Biochemist: The target is an isochorismatase-like domain-containing protein from Eubacteriales.

Target sequence: MSTQKSALVVVDYQKDFVDGALGFPGAELLDDKIAARIDREQGEVIFTFDTHGGDYMTRAEGKLLPVPHCMKGSSGWAFYGKTAEKKPDKFFEKPTFGSLELANYLREQKFDRVELCGLVSHICVISNAALAKAALPEAEIVVDARLTDGYDKKLHEAALDILENLHITVTNREKTTNA

Starting antibody Fv, with heavy (HC) and light (LC) chains each numbered sequentially: VH: EVQLVESGGGLIQPGGSLRLSCVVSGFDISMSLISWIRQAPGKGLEWVSVININGYKKYADSVKGRFTISRDSSQNTLYLQMNSLRAEDTAVYYCARDWSGLHAWGQGTLVTVSS VL: DIQMTQSPSPLSASVGDRVTITCQASQDIGYELNWYQQKPGKAPKLLIHDAKNLQAGVPSRFSGSGSGTDFTFTISSLQPEDIATYYCQQWNTIPATFGGGTKVEIK

Modelled complex:
């Protein structure tokens, strides 16, 4: 019996990105879908956590986005909803959009397929998808358009375009053809 | 240098409508969480509503469906549209900058709902 | 909704006394509790955030402690300018409810 080595990466599905400091309408609608997707995953389930400390406002991101969020140990740092009740096989805390630790782990494990979901499509999801592609150039990297979203719908669509241009498979996408 | 100034309070009959304004200075309202807090005469503080940086809005159950929080980033102004006012809505209304706590408060504006 | 129960209310003390105010949450809120001071006719002022962290410029005689459901606010040596009503507030869960307040008076 042969098996494909796969991982599902749930990016930053934290309360502060859903209905907290940086939340946006519709982000909560992903919960049931992501939770169900985790239940169907036969490979590894990996979570990433945007994670900041009390020095956030003095760091580079805090100067550009002066909104404290995902503070370690706060309610906003925790994952949202039913997805929070799932147990990942591995998790990574990261102080910025992409995670080098995640990328190194993916490379070391030599996954054949990596699917990414979560928030935000045009920031942390695209950042980690690009890192996964760099870590595993021969693997299939996948983003399901129904399992990600962003507060800027124009940037969301642009992010999906960029993912496709990076040879990342975008599934379940509804695409306007008015070019 | 951070200042918040509420206005628009007054006397209104039950069932009436009123719009409160909160003009801020010293920070960009579009890059901040801002809340409305109210205090009935001689009573404690009650959280009313919040709007986040992305325009996500939340309300206390007591005002949900009747009050609408909004902002105009070009005027650096927060609004609270209050409809179907009741006697129990009588309070001083404060706006406050929410930064893991209510760090800066306005002076408040009094809303009195009475026949 | 999370209910916040403050005690005592009211409280009378002498200048120099140690003043202790407690706040109890109806469920576990971790450390997500703030303390405010409100002087008569004025807006509230944040003194302590996240249970124990003093705001800049707040005198060191003010302190906070606790986690979970039980929190304490202390004025180590009451001063005349500390006459005010003190409120706790949880920010764990919307609505971000306040305690009923503790009016501190000089006797």
């Amino acid at each position: 019996m042969s098996t494909q080595k796969s991982a599902l990466v749930v990016v930053d599905y934290q309360k502060d990105f859903v209905d907290g400091a940086l939340g946006f309408p519709g982000a909560e609608l992903l919960d049931d879908k992501i939770a169900a997707r985790i239940d169907r995953e036969q490979g590894e389930v990996i979570f990433t956590f945007d994670t900041h400390g009390g020095d956030y406002m003095t760091r580079a991101e805090g100067k550009l986005l002066p909104v404290p969020h995902c503070m370690k140990g706060s309610s906003g740092w925790a994952f949202y909803g039913k997805t929070a009740e799932k147990k990942p096989d591995k998790f990574f805390e990261k102080p910025t959009f992409g995670s080098l630790e995640l990328a190194n782990y993916l490379r070391e494990q030599k996954f054949d397929r990596v699917e990414l979901c979560g928030l935000v499509s045009h920031i942390c999801v695209i950042s980690n998808a690009a890192l996964a592609k760099a870590a595993l150039p021969e693997a299939e990297i996948v983003v399901d358009a129904r399992l990600t979203d962003g507060y800027d719908k124009k940037l969301h669509e642009a992010a999906l375009d960029i993912l496709e241009n990076l040879h990342i498979t975008v599934t379940n996408r509804e695409k306007t053809t008015n070019a | 240098e951070v200042q918040l100034v509420e206005s628009g309070g007054g006397l209104i009959q039950p069932g009436g409508s009123l719009r409160l304004s909160c003009v801020v200075s010293g920070f960009d309202i579009s890059m901040s969480l801002i809340s409305w807090i109210r205090q009935a005469p001689g009573k404690g503080l009650e959280w009313v509503s919040v709007i986040n940086i992305n325009g996500y809005k939340k309300y206390a159950d007591s005002v949900k469906g009747r009050f609408t929080i909004s902002r105009d980033s070009s005027q650096n102004t927060l609004y609270l549209q209050m409809n179907s006012l009741r006697a129990e809505d009588t309070a001083v209304y404060y706006c406050a900058r929410d930064w893991s706590g209510l760090h800066a408060w306005g002076q408040g504006t009094l809303v009195t709902v009475s026949s | 909704d999370i209910q916040m129960t403050q005690s005592p209310s009211p409280l009378s003390a002498s200048v120099g006394d140690r003043v202790t105010i407690t706040c109890q949450a109806s469920q576990d809120i971790g450390y997500e509790l703030n303390w405010y001071q409100q002087k008569p006719g004025k807006a509230p002022k944040l003194l302590i955030h996240d249970a124990k962290n003093l705001q800049a410029g707040v005198p060191s005689r003010f302190s906070g402690s606790g986690s979970g459901t039980d929190f304490t606010f202390t004025i180590s040596s009451l001063q005349p300018e500390d006459i005010a009503t003190y409120y706790c507030q949880q920010w764990n869960t919307i609505p971000a409810t306040f305690g009923g307040g503790t009016k501190v008076e000089i006797k």

Structural biologist: All structures and binding effects here are computed, not measured.

Biochemist: Round one is HC N54F with LC G30I/Y31W. In CDR-H2, N54 hydrogen-bonds to the backbone of target L22 and G23 and touches Y151. In CDR-L1, G30 has no stable contact, while Y31 meets target G73 and hydrogen-bonds to S74. What happens?

Structural biologist: The modelled interaction gets stronger, and all three edits are kept. HC F54 lies against target L22 and Y151, LC I30 reaches S74, and LC W31 covers G73 and S74. Added nonpolar contact probably outweighs the lost hydrogen bonds.

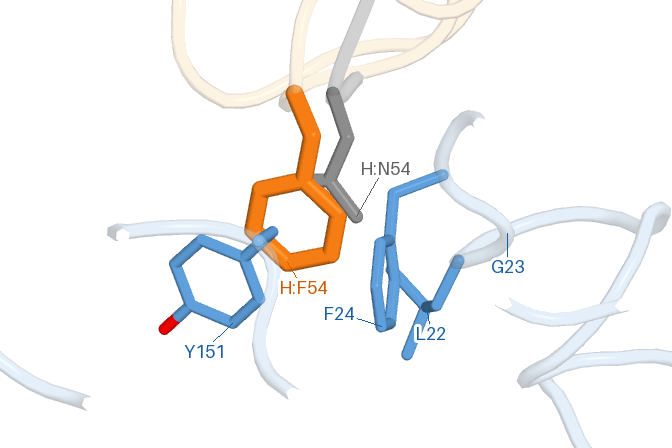
HC N54F beside target L22, G23, F24 and Y151, with the old side chain gray, the new one orange and target residues blue. The close-ups each come from a single predicted structure, whose polar contacts are dashed; the text goes by what most predictions agree on, which may be fewer bonds.

Biochemist: What about HC L33I/N52W/K58N? L33, in CDR-H1, touches target A21 and V67, while N52 and K58 hydrogen-bond to the target's backbone, at A21/G23 and D19 respectively.

Structural biologist: It is predicted to bind far worse, with no reliable pose. Tryptophan may be too bulky so near the backbone.

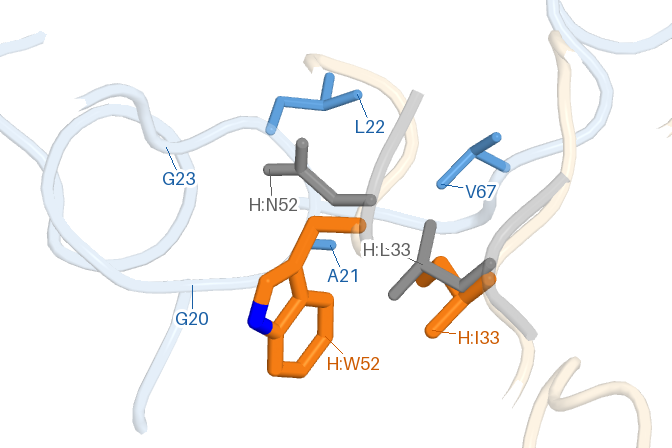
HC N52W/L33I overlaid on the earlier pose, near target G20, A21, G23 and V67.

Biochemist: And HC Y56L alone? The tyrosine rests on target D19, G23, F24 and P25.

Structural biologist: The predicted effect is positive, making this the best design so far. Leucine keeps those contacts except F24, and HC I53 gains target V67. A smaller nonpolar side chain may settle more easily against this loop.

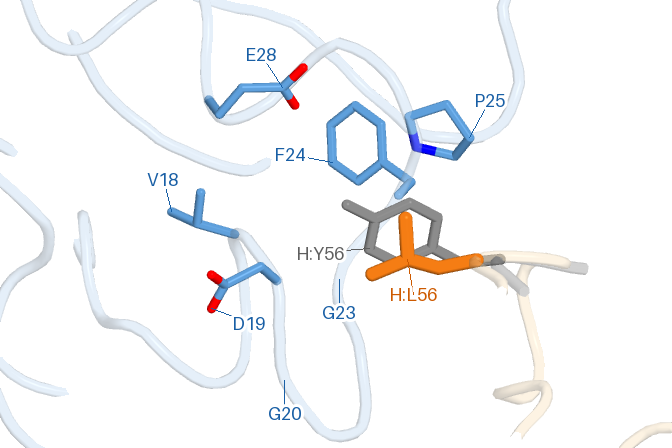
HC Y56L near target D19, G23, F24 and P25.

Biochemist: Next is HC N52R/F54Y/L56I. N52 hydrogen-bonds to the backbone of target G20, A21 and G23, F54 touches L22 and Y151, and L56 touches D19, G23 and P25.

Structural biologist: The modelled interaction gets much weaker. HC Y54 and I56 both add target F24, but HC R52 retains only the hydrogen bond to G20, and HC W99 loses target P68. Arginine's length may be the trouble.

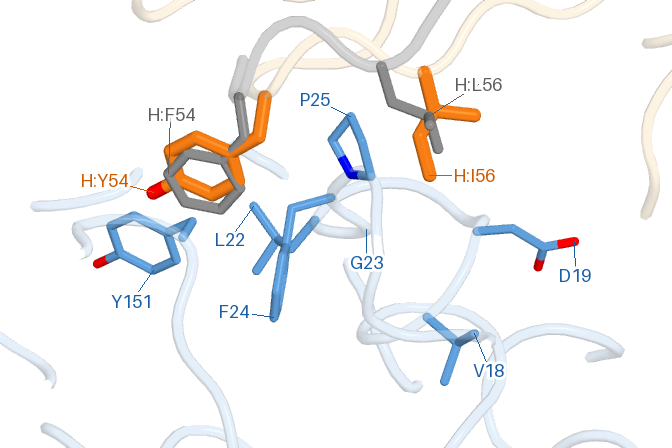
HC L56I/F54Y near target D19, L22, F24, P25 and Y151.

Biochemist: How does HC L33H with LC W31L fare? L33 sits on target A21, and W31 on G73 and S74.

Structural biologist: This pair is predicted to diminish binding sharply, and no dependable pose emerges. A polar ring facing alanine or the loss of tryptophan's broad surface could be responsible.

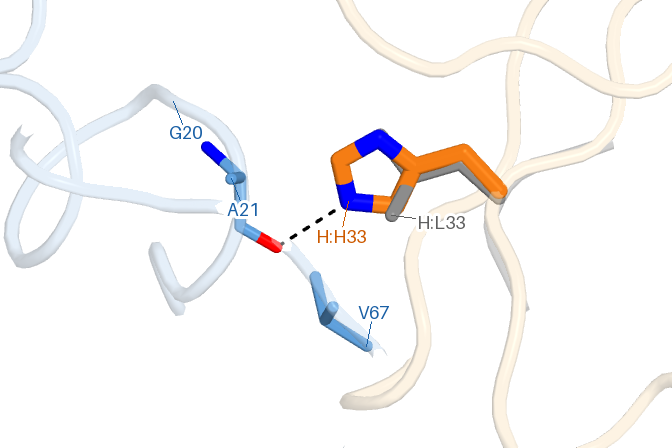
HC L33H near target G20, A21 and V67.

Biochemist: Then HC M31L/F54G with LC I30L? The old residues touch target L65, L22/Y151 and S74, respectively.

Structural biologist: Predicted binding is far worse, and the placement is uncertain. Glycine removes the ring that covered target L22 and Y151, a plausible cause.

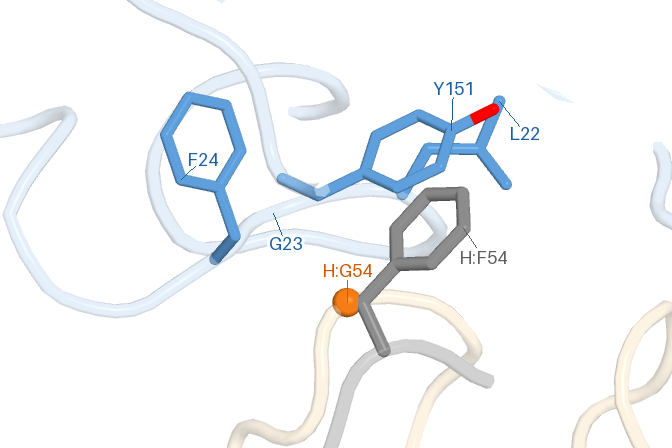
HC F54G near target L22, G23, F24 and Y151.

Biochemist: Take HC F54I/L56A/W99F. F54 and L56 lie along the target's D19–P25 loop, and W99, in CDR-H3, meets target M57 and P68.

Structural biologist: The predicted effect is negative. HC I54 and F99 keep their partners, but A56 only grazes target G23. Shrinking all three side chains probably leaves too little surface buried.

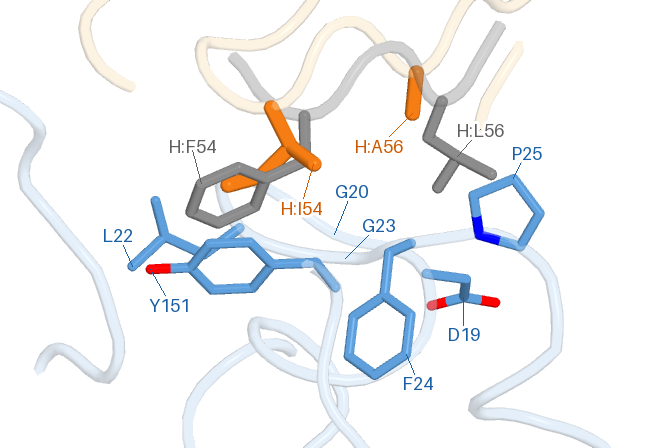
HC F54I/L56A near target D19, L22, G23, P25 and Y151.

Biochemist: What does HC I53P do? The isoleucine contacts target L22 and V67.

Structural biologist: Predicted binding is essentially unchanged, and the edit isn't kept. Proline still touches L22 but not V67, suggesting the latter contact is dispensable.

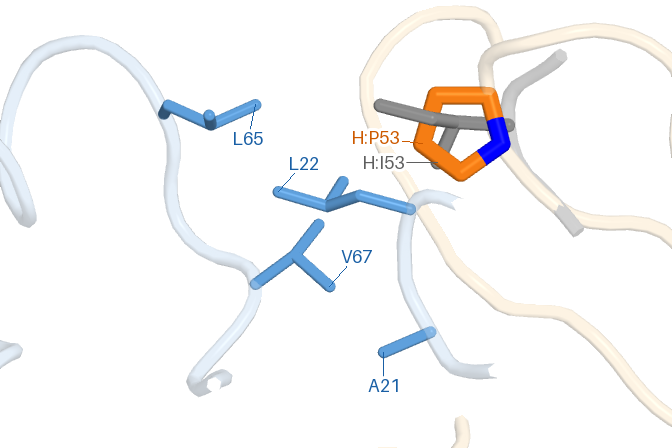
HC I53P near target A21, L22, L65 and V67.

Biochemist: Now HC L56V with LC E32I/N92G. L56 touches target D19, G23 and P25, E32 hydrogen-bonds to S75, and N92, in CDR-L3, brushes S75.

Structural biologist: The modelled interaction is much weaker, without a convincing pose. Isoleucine cannot replace glutamate's side-chain hydrogen bonding, and valine shortens the reach at HC 56, so either may contribute.

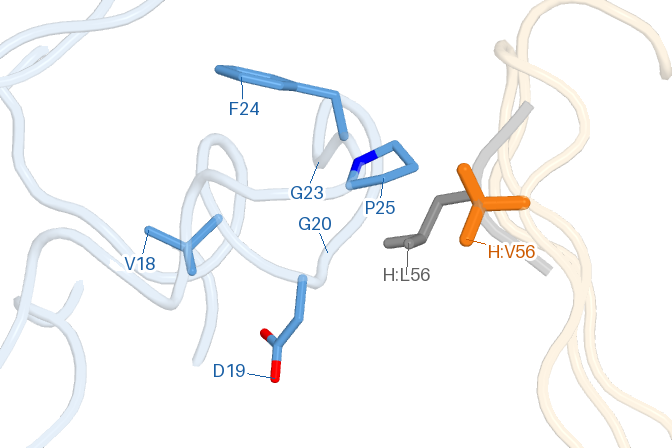
HC L56V near target D19, G23, F24 and P25.

Biochemist: And HC I53D/F54A with LC I30S? I53 and F54 share target L22, and I30 touches S74.

Structural biologist: It is predicted to bind much worse, and in a different pose. HC D53 now hydrogen-bonds to target S75, which HC A54 skims, while LC S30 brushes target E101. Stripping the nonpolar cover from L22 probably undoes the original arrangement.

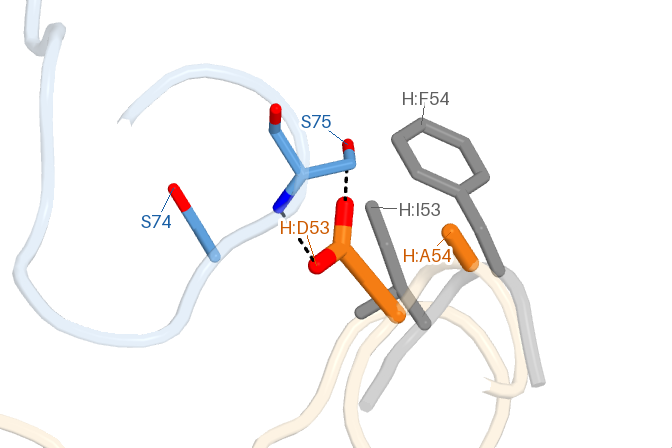
HC I53D/F54A near target S74 and S75, with the old binder overlaid on the new pose.

Biochemist: What of HC L33F/F54N/K58V? L33 contacts target A21, F54 contacts L22 and Y151, and K58 now just grazes D19.

Structural biologist: These edits are predicted to diminish binding. HC N54 regains a hydrogen bond to target L22, but F33 hardly reaches A21 and V58 has no lasting contact. The hydrogen bond apparently cannot offset the lost packing.

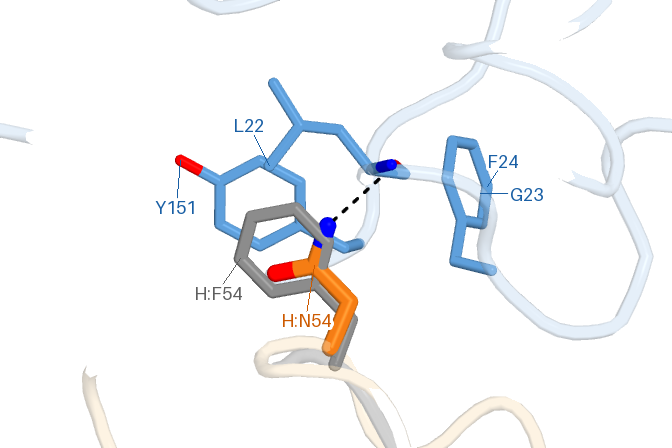
HC F54N near target L22, G23, F24 and Y151.

Biochemist: Consider HC N52Y/L56F with LC I30T. N52 hydrogen-bonds to the target loop that L56 rests on, and I30 meets target S74.

Structural biologist: The predicted effect is strongly negative. HC Y52 touches target G20 and A21 without those hydrogen bonds, HC F56 adds F24, and LC T30 only skims G73. Bulk at HC 52 is again a suspect.

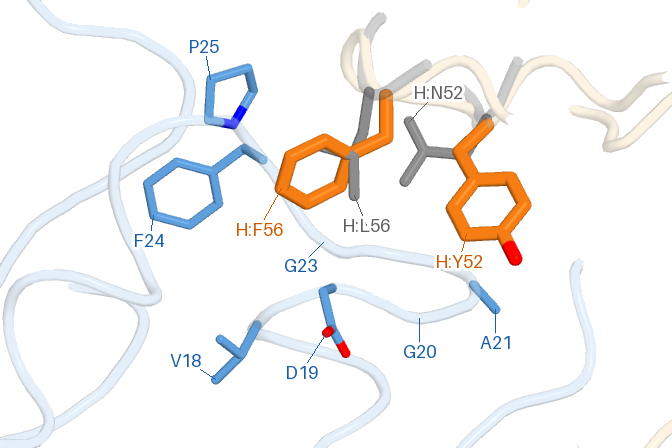
HC L56F/N52Y near target D19, G20, A21, G23, F24 and P25.

Biochemist: How about HC L33E/F54L/L56F? The old residues cover target A21, L22/Y151 and D19/G23/P25, respectively.

Structural biologist: Modelled binding gets far weaker. HC L54 and F56 keep the same partners, while E33 scarcely meets A21. A charge beside that nonpolar spot may be costly, but the contacts alone don't explain so large a drop.

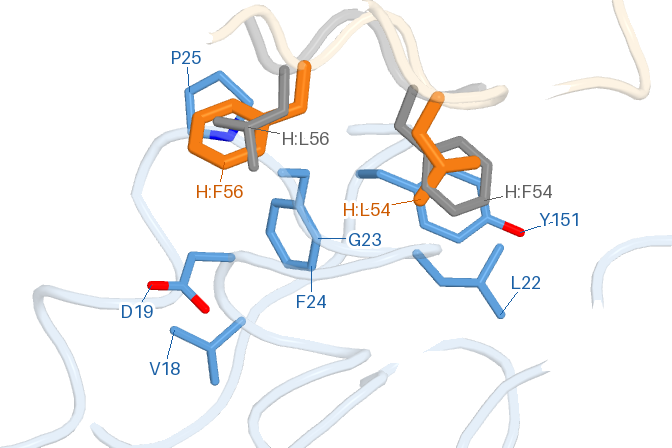
HC L56F/F54L near target D19, L22, G23, P25 and Y151.

Biochemist: Next, HC M31F/W99F with LC I30V. M31 touches target L65, W99 spans M57 and P68, and I30 touches S74.

Structural biologist: This is predicted to bind worse. HC F31 only brushes target P66 and V67, HC F99 loses P68, and LC V30 grazes G73. Looser packing seems to outweigh a new salt bridge between HC K58 and target D19.

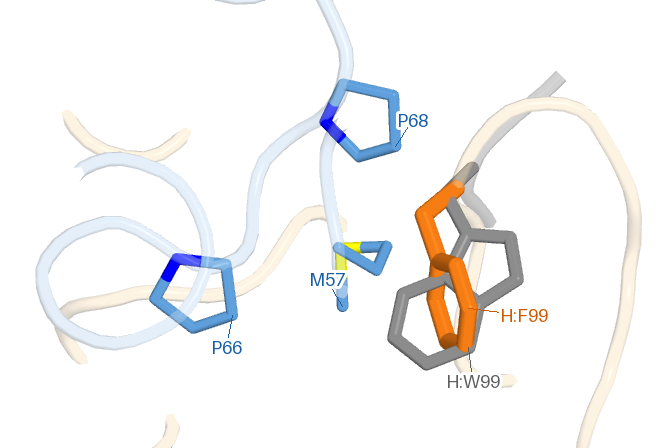
HC W99F near target M57, P66 and P68.

Biochemist: And HC L33Y/F54L with LC N92Q? L33 meets target A21, F54 meets L22 and Y151, and N92 lightly touches S75.

Structural biologist: The modelled interaction weakens greatly, with no trustworthy pose. Tyrosine may crowd A21, though losing the ring at HC 54 could also matter.

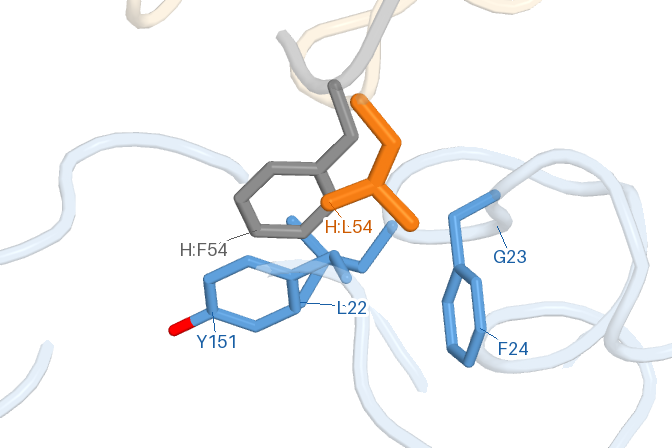
HC F54L overlaid on the earlier pose, near target L22, F24 and Y151.

Biochemist: What about HC M31I/N52T with LC T93F? M31 touches target L65, N52 hydrogen-bonds to G20, A21 and G23, and T93 has no stable contact.

Structural biologist: Together they are predicted to boost binding, giving a new best design so far. The pose shifts: LC F93 nestles against target K15, D19, G20, S75 and G76, HC I31 meets P66, and compact HC T52 keeps the hydrogen bond to G23. LC E32 loses its hydrogen bonds to target S75. The new aromatic contact may compensate, though no edit is isolated.

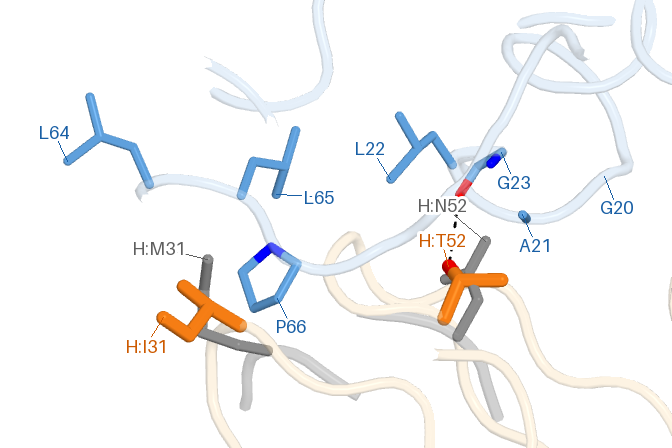
HC N52T/M31I near target G20, A21, G23, L65 and P66.

Biochemist: Then HC I53P/S100G? I53 touches target L22, and S100, in CDR-H3, touches M57.

Structural biologist: The predicted effect is positive, and both edits are kept. HC P53 stays on L22, while G100 only brushes target P68. HC W99 takes over M57, giving up A21 and a hydrogen bond to P68. Glycine may let CDR-H3 settle differently, but proline's earlier neutral result came before the pose shifted, so the credit is uncertain.

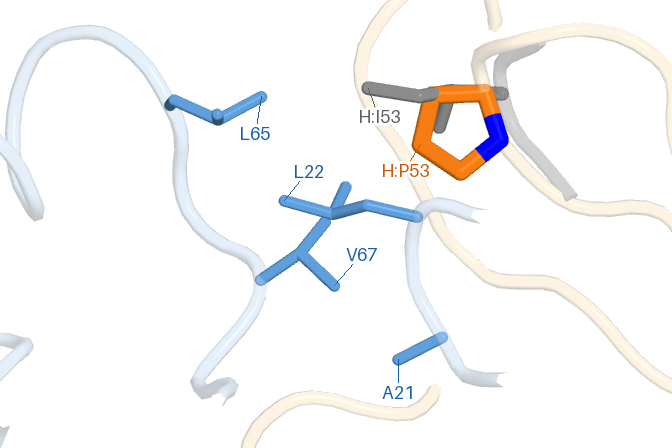
HC I53P near target A21, L22, L65 and V67.

Biochemist: Which design is best overall?

Structural biologist: That one, which is predicted to bind far better than the start, with a confidently modelled interface. It carries HC M31I/N52T/I53P/N54F/Y56L/S100G and LC G30I/Y31W/T93F.

Final sequence: VH: EVQLVESGGGLIQPGGSLRLSCVVSGFDISISLISWIRQAPGKGLEWVSVITPFGLKKYADSVKGRFTISRDSSQNTLYLQMNSLRAEDTAVYYCARDWGGLHAWGQGTLVTVSS VL: DIQMTQSPSPLSASVGDRVTITCQASQDIIWELNWYQQKPGKAPKLLIHDAKNLQAGVPSRFSGSGSGTDFTFTISSLQPEDIATYYCQQWNFIPATFGGGTKVEIK

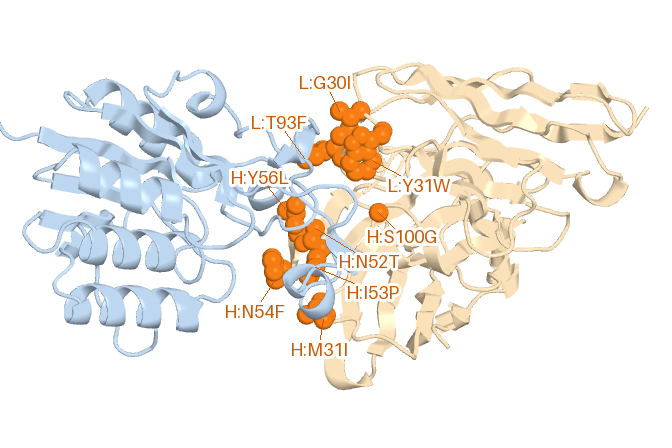
The final complex, with the target pale blue, the binder pale orange and side chains that differ from the start as orange spheres.

Biochemist: So what does this target want from a binder?

Structural biologist: The predictions favor mostly nonpolar packing along its D19–P25 loop. That means leucine at HC 33 against A21, a compact hydrogen-bonding residue at HC 52 for G23, proline or isoleucine at HC 53 against L22, phenylalanine at HC 54 over L22 and Y151, and leucine at HC 56, with HC K58 reaching D19.

Around that loop, they favor large aromatics: HC W99 on target M57, LC W31 on G53, G54 and M71, LC W91 on P68 and M71, and LC F93 between K15 and G76. LC I30 adds nonpolar contact with target G73 and S74.

They disfavor bulk at HC 52, rings or charge at HC 33, and small residues at HC 54 or 56. Those warnings come from combined edits, and only HC Y56L shows a predicted gain on its own.